# A minibinder against a NUDIX hydrolase

The target was a NUDIX hydrolase from Pseudomonadota, possibly a single domain of the full protein.

Target sequence: MADDEIVAIVDEENRLVDALTRLEMRSRRLIHRATYVLVFNSADELFVQKRTTIKDMYPGYYDLAAGGVVLNDESYQLSAEREAAEELGIRQTPIEHCFDFFYEDDLNRIWGAVFKCVYDGEFVLQPEEVESGRFMSVDAVRNGEVSPVTPDSEVALEHFLSL

The starting binder was a helical protein of 93 residues: MTKKELIKKFAEKLVEKFNEAEGEDYTLDSFVKYQAENGGYFLQAIGILSNFPLKDVKEQIDNFLPKADEKTKEVIFELVEIRIELKKELAKQ

In silico complex, binder last:
Amino acid sequence: MADDEIVAIVDEENRLVDALTRLEMRSRRLIHRATYVLVFNSADELFVQKRTTIKDMYPGYYDLAAGGVVLNDESYQLSAEREAAEELGIRQTPIEHCFDFFYEDDLNRIWGAVFKCVYDGEFVLQPEEVESGRFMSVDAVRNGEVSPVTPDSEVALEHFLSL
Amino acid sequence: MTKKELIKKFAEKLVEKFNEAEGEDYTLDSFVKYQAENGGYFLQAIGILSNFPLKDVKEQIDNFLPKADEKTKEVIFELVEIRIELKKELAKQ
Repeated sequence: MADDEIVAIVDEENRLVDALTRLEMRSRRLIHRATYVLVFNSADELFVQKRTTIKDMYPGYYDLAAGGVVLNDESYQLSAEREAAEELGIRQTPIEHCFDFFYEDDLNRIWGAVFKCVYDGEFVLQPEEVESGRFMSVDAVRNGEVSPVTPDSEVALEHFLSL
Repeated sequence: MTKKELIKKFAEKLVEKFNEAEGEDYTLDSFVKYQAENGGYFLQAIGILSNFPLKDVKEQIDNFLPKADEKTKEVIFELVEIRIELKKELAKQ
């Protein structure tokens, strides 16, 4: 089960301090690592996903990045590659690390790593995770043409665009 | 039935149960927006609560939502039962 997955727990400086279940991480609002893969096509459009209603976090929201919680003994890079393959069917495609950032709200404390992927191939959407997806211009996303958007992926995109 | 169809049916039943209990007429999309605008933890709470054994769910509802009235707790329990059943059906695929 996803709730019994062992995830990396970090401190405020992104130092590894523990390995606990996903459920325990969530219930104690511990700092975890997560990946944010911004998927673009060659026309610079962003792949925007709709989360399924069975997601424990932000069910039914639009998501601007593929990715997820980094597992114990998993690097950010391996996590990003695994999640892009599992959620979107993206394989044999470069996924480039861009920057790290800290995200916090009432639900989450996250040391995130943002990646860029340029992908023009076919998607294979994981039905438990991703209801649907489509490419959109960044301007359409920033103008609120989809709502609600996961607040952490929104922050990730805004940081990416400020570089 | 495919996983996508099972999840869609769950979503429709979730909104139907909420609408019946609260006297509302939300669609799935408008329900998600309502939750987001109003501190939207109902949908998240159902997901989290469905990870406990059914025998423990009523206690966990009291722990996570101590201020909710009994009608609200009963609706949440019913939705958690439906969500747990969905998990069983998805596992058969």

The site consisted mostly of target loops, notably the stretch from T52 to P59, with neighboring patches around Y61, P127 and P148. All structures and changes in binding were computed, and none was measured. Each step made one or more replacements in the best design so far and was compared with it.

## Binder helices 1 and 2

The first step was A36->L in helix 2, where the alanine rested against target Y61 and P148. The predicted effect was a sharp reduction in binding. No reliable bound arrangement emerged, suggesting that the space beside these rings was too tight for leucine.

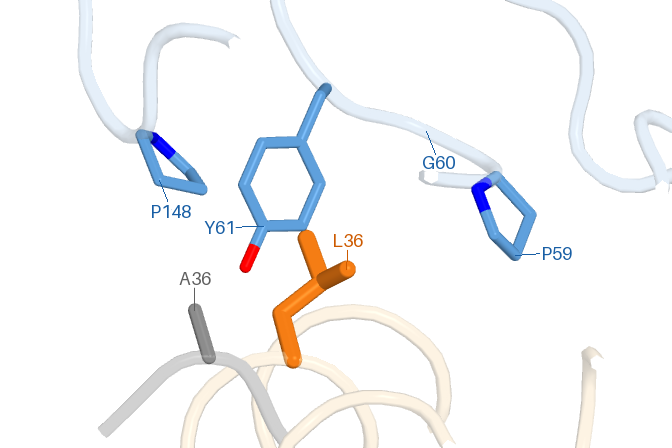
A36->L beside target Y61 and P148, with the old side chain gray, the new one orange and target residues blue. Throughout, dashed lines are the polar contacts of just the one model drawn; the text follows the consensus of the predictions, so the two can differ.

In helix 1, I7->K replaced an isoleucine that lay against target I54. Taken on its own, it appeared to disfavor predicted binding strongly. Again the complex could not be placed with confidence. A charged side chain was probably a poor partner for hydrophobic I54.

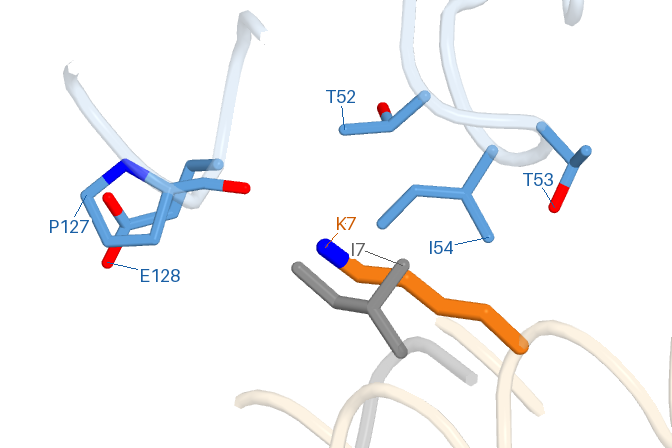
I7->K near target T52, T53 and I54.

K4->R, also in helix 1, changed a lysine that only grazed target P127 and E131. The variant's predicted affinity increased, and it became the best design so far. The arginine lay against P127 and hydrogen-bonded to the target backbone at L125, V130 and E131. Its guanidinium group can donate hydrogen bonds across a wider span than lysine's amine, which likely suited this stretch of backbone.

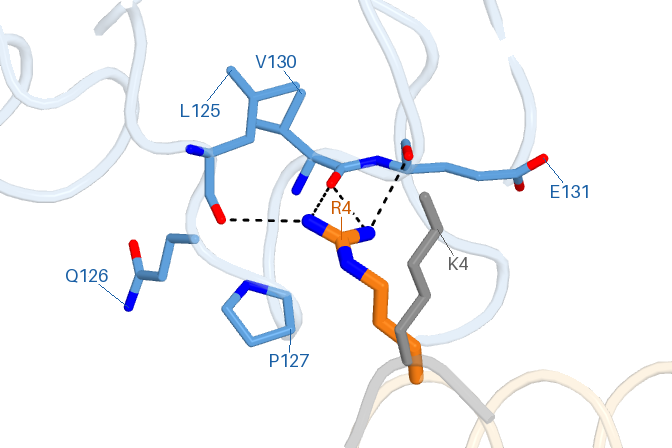
R4 in place of K4, with target L125, P127, V130 and E131.

A36->K returned to the alanine against target Y61 and P148. With this replacement, the binder ended up binding far worse in the model. The lysine reached P148 but lost Y61. Leucine and lysine differ in polarity but both outsize alanine, so bulk was the likely shared problem.

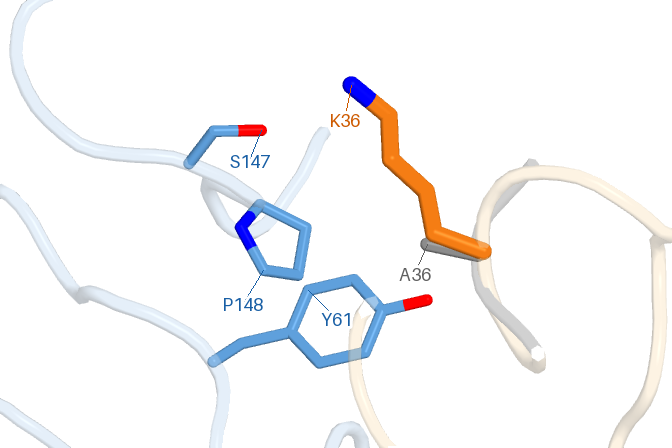
A36->K near target Y61, S147 and P148.

## Helices 3 and 5 along the target's central loop

I48->F changed a helix 3 residue that lightly brushed target D56 and M57. All told, the variant was predicted to bind more strongly, and it was carried forward. The ring settled against target R26 and M57, plausibly covering surface that isoleucine could not reach. Binder Q44 gained a hydrogen bond to the target's Y58 backbone and binder N51 one to target D56, although a few packing contacts lapsed elsewhere.

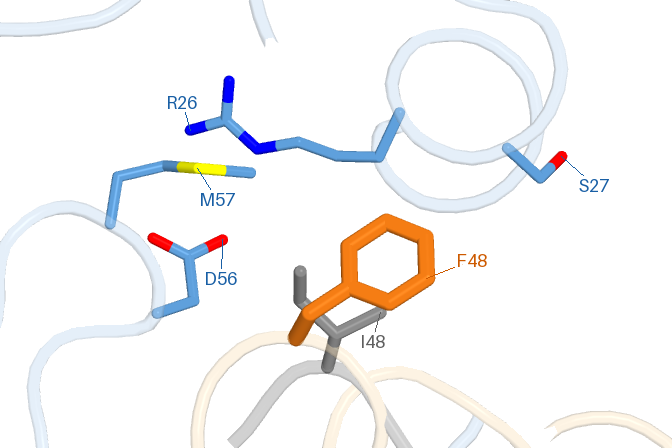
I48->F among target R26, S27, D56 and M57.

R83->Q, in helix 5, replaced an arginine that lay along target I54 and hydrogen-bonded to its backbone. What this did to predicted binding was reduce it greatly. The shorter glutamine only skimmed target T53 and I54, and binder F10 also lost I54. The arginine may have helped hold this loop against the binder.

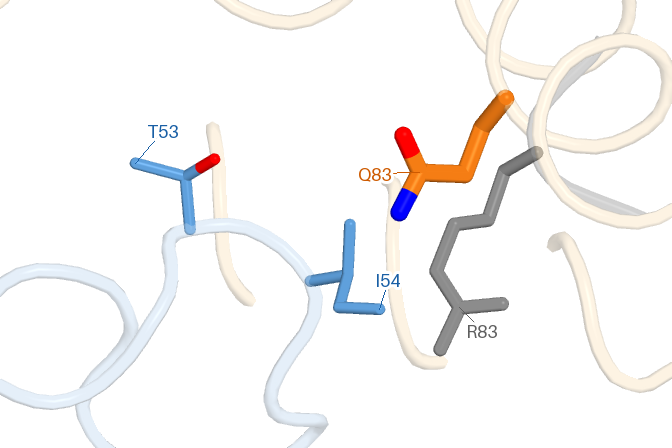
R83->Q beside target T53 and I54.

The next step combined I7->V, Q44->F and P53->M. Binder I7 had touched target I54, and binder P53 had touched target A2. Binder Q44 had hydrogen-bonded to the target backbone at D56 and Y58 and contacted M57 and L107. Taken together, the replacements strongly disfavored computed binding.

The binder shifted on the target. The valine touched target T52 and I54, the phenylalanine kept only M57, and the methionine found no stable partner. Binder F48 also lost target R26 and M57. No single replacement could be blamed.

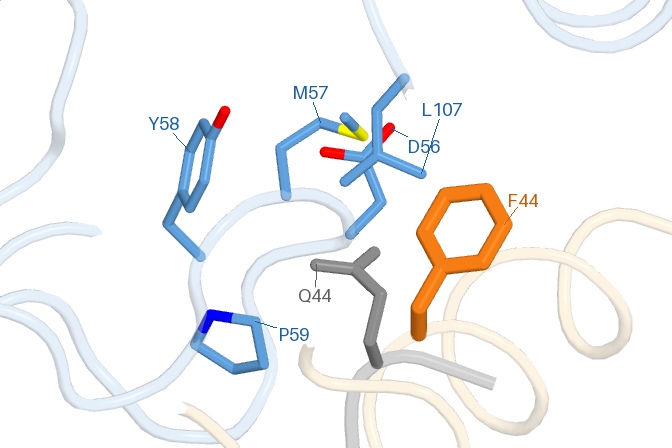
Q44->F with target D56, M57, Y58 and L107.

V32->I, Q44->N and F64->Y were then made together. Binder V32 had rested on target G60 and P148, Q44 had held its backbone hydrogen bonds, and F64 had made no lasting contact. Predicted affinity increased for this variant, which became the best design so far.

The isoleucine added target Y61 to its contacts, the asparagine gave up the hydrogen bonds, and the tyrosine just brushed target L107. Elsewhere, binder K87 formed a salt bridge with target D3. Fuller packing at position 32 was one possible explanation, but the step did not separate the replacements.

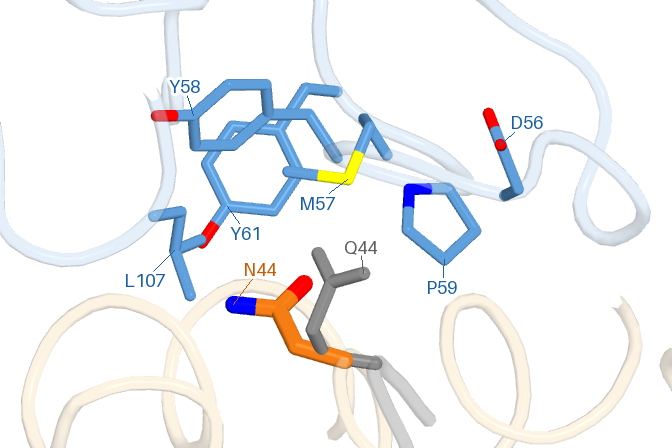
Q44->N near target D56, Y58, P59, Y61 and L107.

R83->Q was tried on this new background, where the arginine still packed against target I54 and bonded to its backbone. The binder was predicted to end up binding worse. This time the glutamine touched I54 and hydrogen-bonded to the target's T53 backbone, perhaps a partial substitute. Binder F10 again lost I54, and binder I32 lost target Y61.

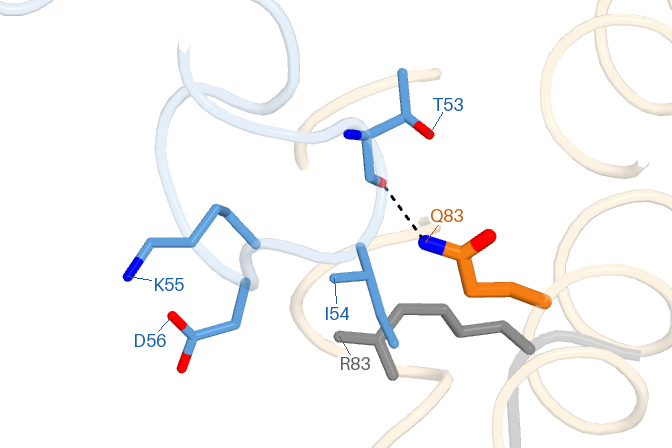
R83->Q alongside target T53, I54, K55 and D56.

## Helix 2 and helix 5

L28->F replaced a helix 2 leucine that sat against target T53. Overall, the variant bound much more weakly in the prediction. The ring still touched T53, but binder F48 lost its backbone hydrogen bond to target D56, and binder N51 stopped packing there. The extra bulk may have disturbed how the loop was seated.

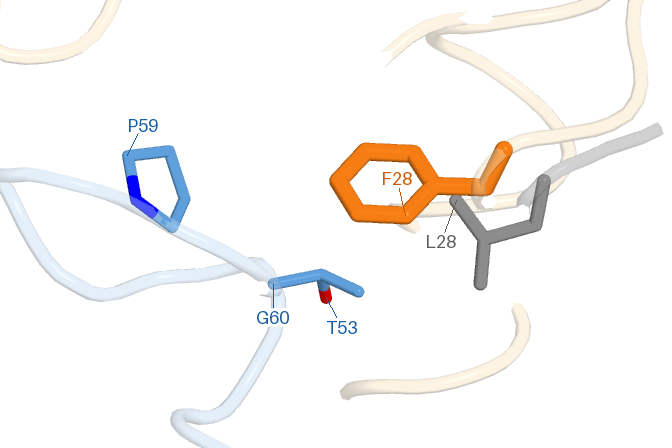
L28->F near target T53, P59 and G60.

K33->E reversed the charge of a residue touching target S147. The modelled effect on binding was essentially nothing, and it was not kept. The glutamate hydrogen-bonded to S147, whose neutral hydroxyl could presumably accommodate either charge.

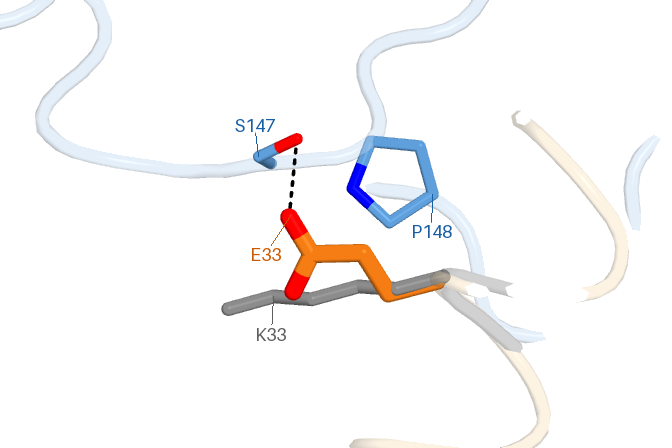
K33->E beside target S147 and P148.

V80->I changed a helix 5 residue with no persistent target contact. By itself, it appeared neutral for predicted binding and was not adopted. The isoleucine did not engage the target either, which probably explained the indifference.

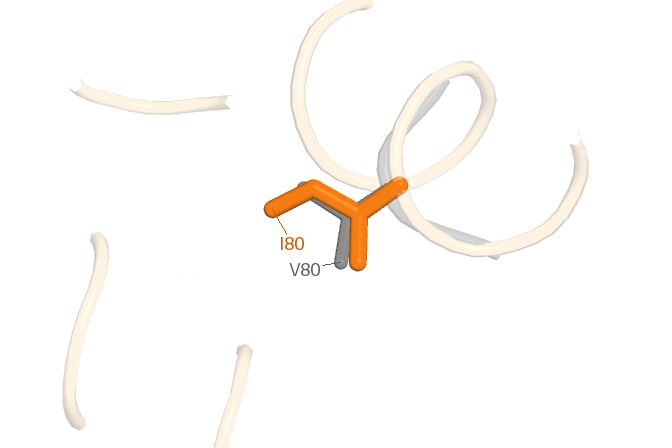
V80->I, with no target residue close enough to be drawn.

I32->L exchanged the isoleucine against target G60, Y61 and P148 for its isomer. Computed affinity decreased steeply. Leucine kept only G60, and neighboring binder K33 lost target S147. Valine and isoleucine both branch at the beta carbon, while leucine branches farther out, so shape probably mattered here more than volume.

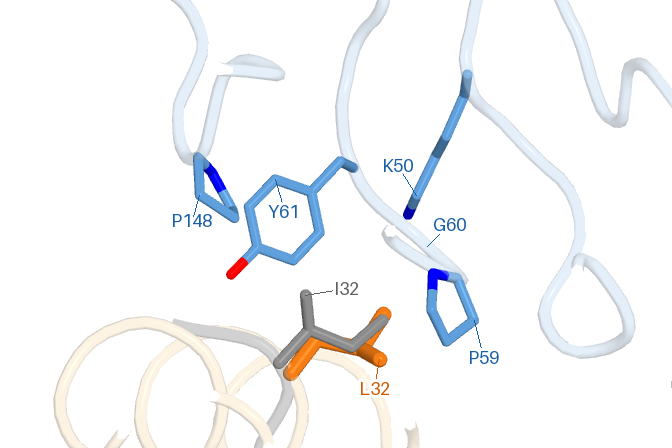
I32->L among target P59, G60, Y61 and P148.

Another step joined Y26->H, K33->E and R83->Q. Binder Y26, in a loop, had no regular target partner, K33 touched target S147, and R83 held target I54. With this combination, the binder was expected to bind far worse. None of the new side chains kept a stable contact, and binder I7 and F10 both lost I54. The earlier single replacements made R83->Q the likeliest contributor, though Y26->H was never tested alone.

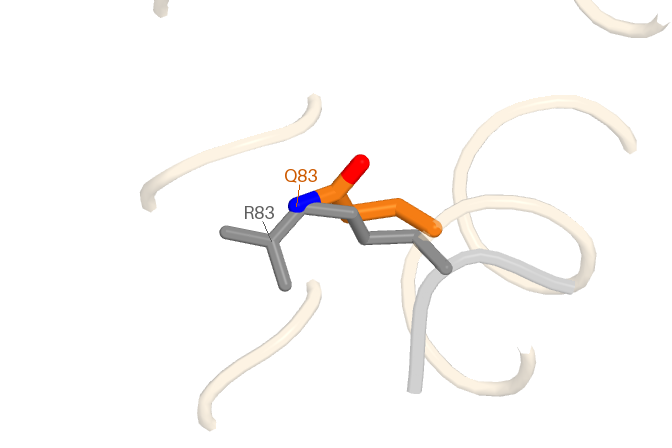
R83->Q with the old binder laid onto the new pose and no target residue near enough to be drawn.

## Helix 3 and its neighbors

N51->Q lengthened a side chain that touched and hydrogen-bonded to target D56. All told, predicted binding was about the same, and the asparagine stayed. The glutamine kept the packing without the hydrogen bond, while binder R83 gained a salt bridge to D56, possibly offsetting the loss.

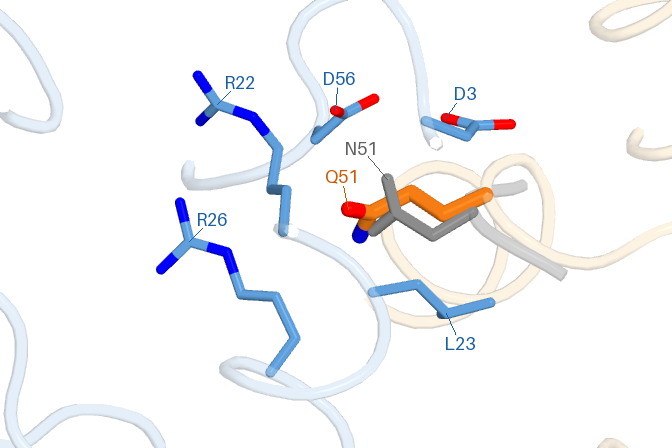
N51->Q near target D3, R26 and D56.

L43->H replaced a leucine lying against target P59. Its effect was to reduce predicted binding. Histidine still touched P59, but the hydrogen bonds from binder F48 and N51 to target D56 disappeared. A flat, more polar ring may have seated helix 3 less well on the proline.

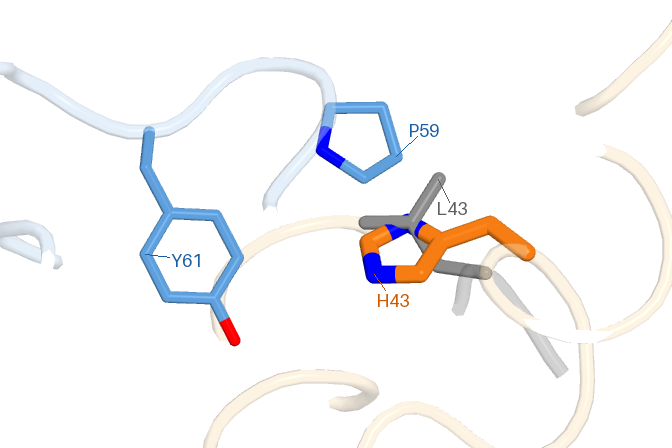
L43->H beside target P59 and Y61.

Y41->K, R83->Q and E89->Q were made together. Binder Y41 and E89 had no consistent target contacts, whereas R83 packed against target I54 and bonded to its backbone. As a group, they appeared neutral for computed binding and were not kept.

Q83 hydrogen-bonded to the target's T53 backbone, and the other new side chains stayed unengaged. Binder I7 and F10 lost target I54, while binder N44 gained a hydrogen bond to the target's Y58 backbone and binder F48 reached target L23. Those gains may have compensated, but the contacts did not clearly explain why R83->Q was tolerated here.

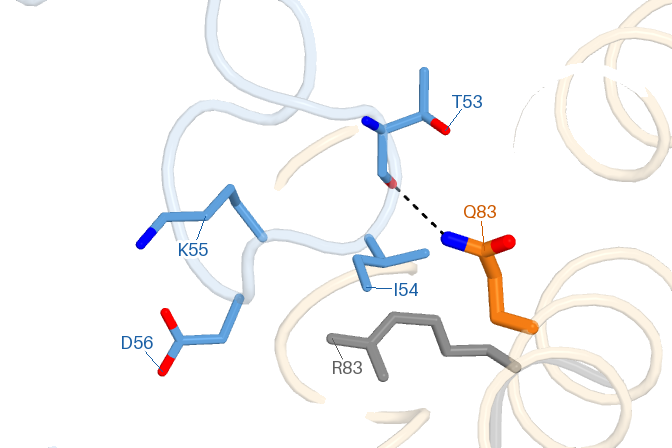
R83->Q with target T53, I54, K55 and D56.

## The resulting interface

The best design overall carried K4->R, V32->I, Q44->N, I48->F and F64->Y. It was predicted to bind far better than the starting design, with a confidently modelled interface.

Final sequence: MTKRELIKKFAEKLVEKFNEAEGEDYTLDSFIKYQAENGGYFLNAIGFLSNFPLKDVKEQIDNYLPKADEKTKEVIFELVEIRIELKKELAKQ

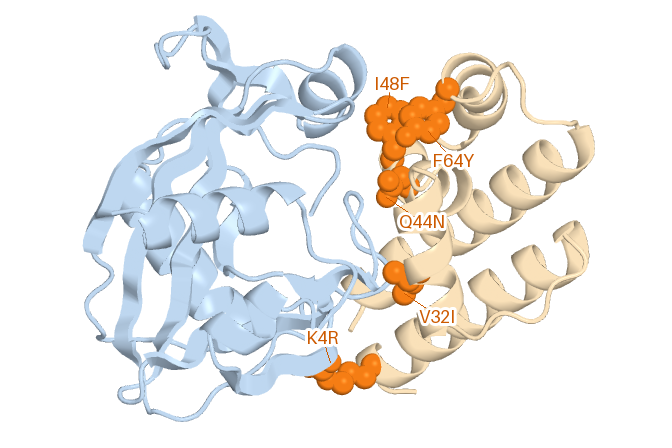
The whole final complex, with the target pale blue, the binder pale orange and side chains differing from the start as orange spheres.

The predictions favored surrounding target T53 and I54 with the hydrophobic binder residues I7, F10, A11 and L28, with R83 reaching the I54 backbone. Arginine was also favored at binder position 4, facing the target backbone near P127. Along helix 3, the preferred arrangement put leucine at 43 against target P59 and phenylalanine at 48 against target R26 and S27, its backbone bonded to D56. Binder K3, D29 and K87 formed salt bridges with target E128, K50 and D3, though none of them was varied.

At target Y61 and P148, the predictions favored a close fit, with a beta-branched residue at binder position 32 and alanine at 36. Binder positions 33, 51 and 80 tolerated the single replacements tried. The changes to avoid, by these predictions, were larger side chains at 36, lysine at 7, phenylalanine at 28, leucine at 32, histidine at 43 and, in most backgrounds tried, glutamine at 83.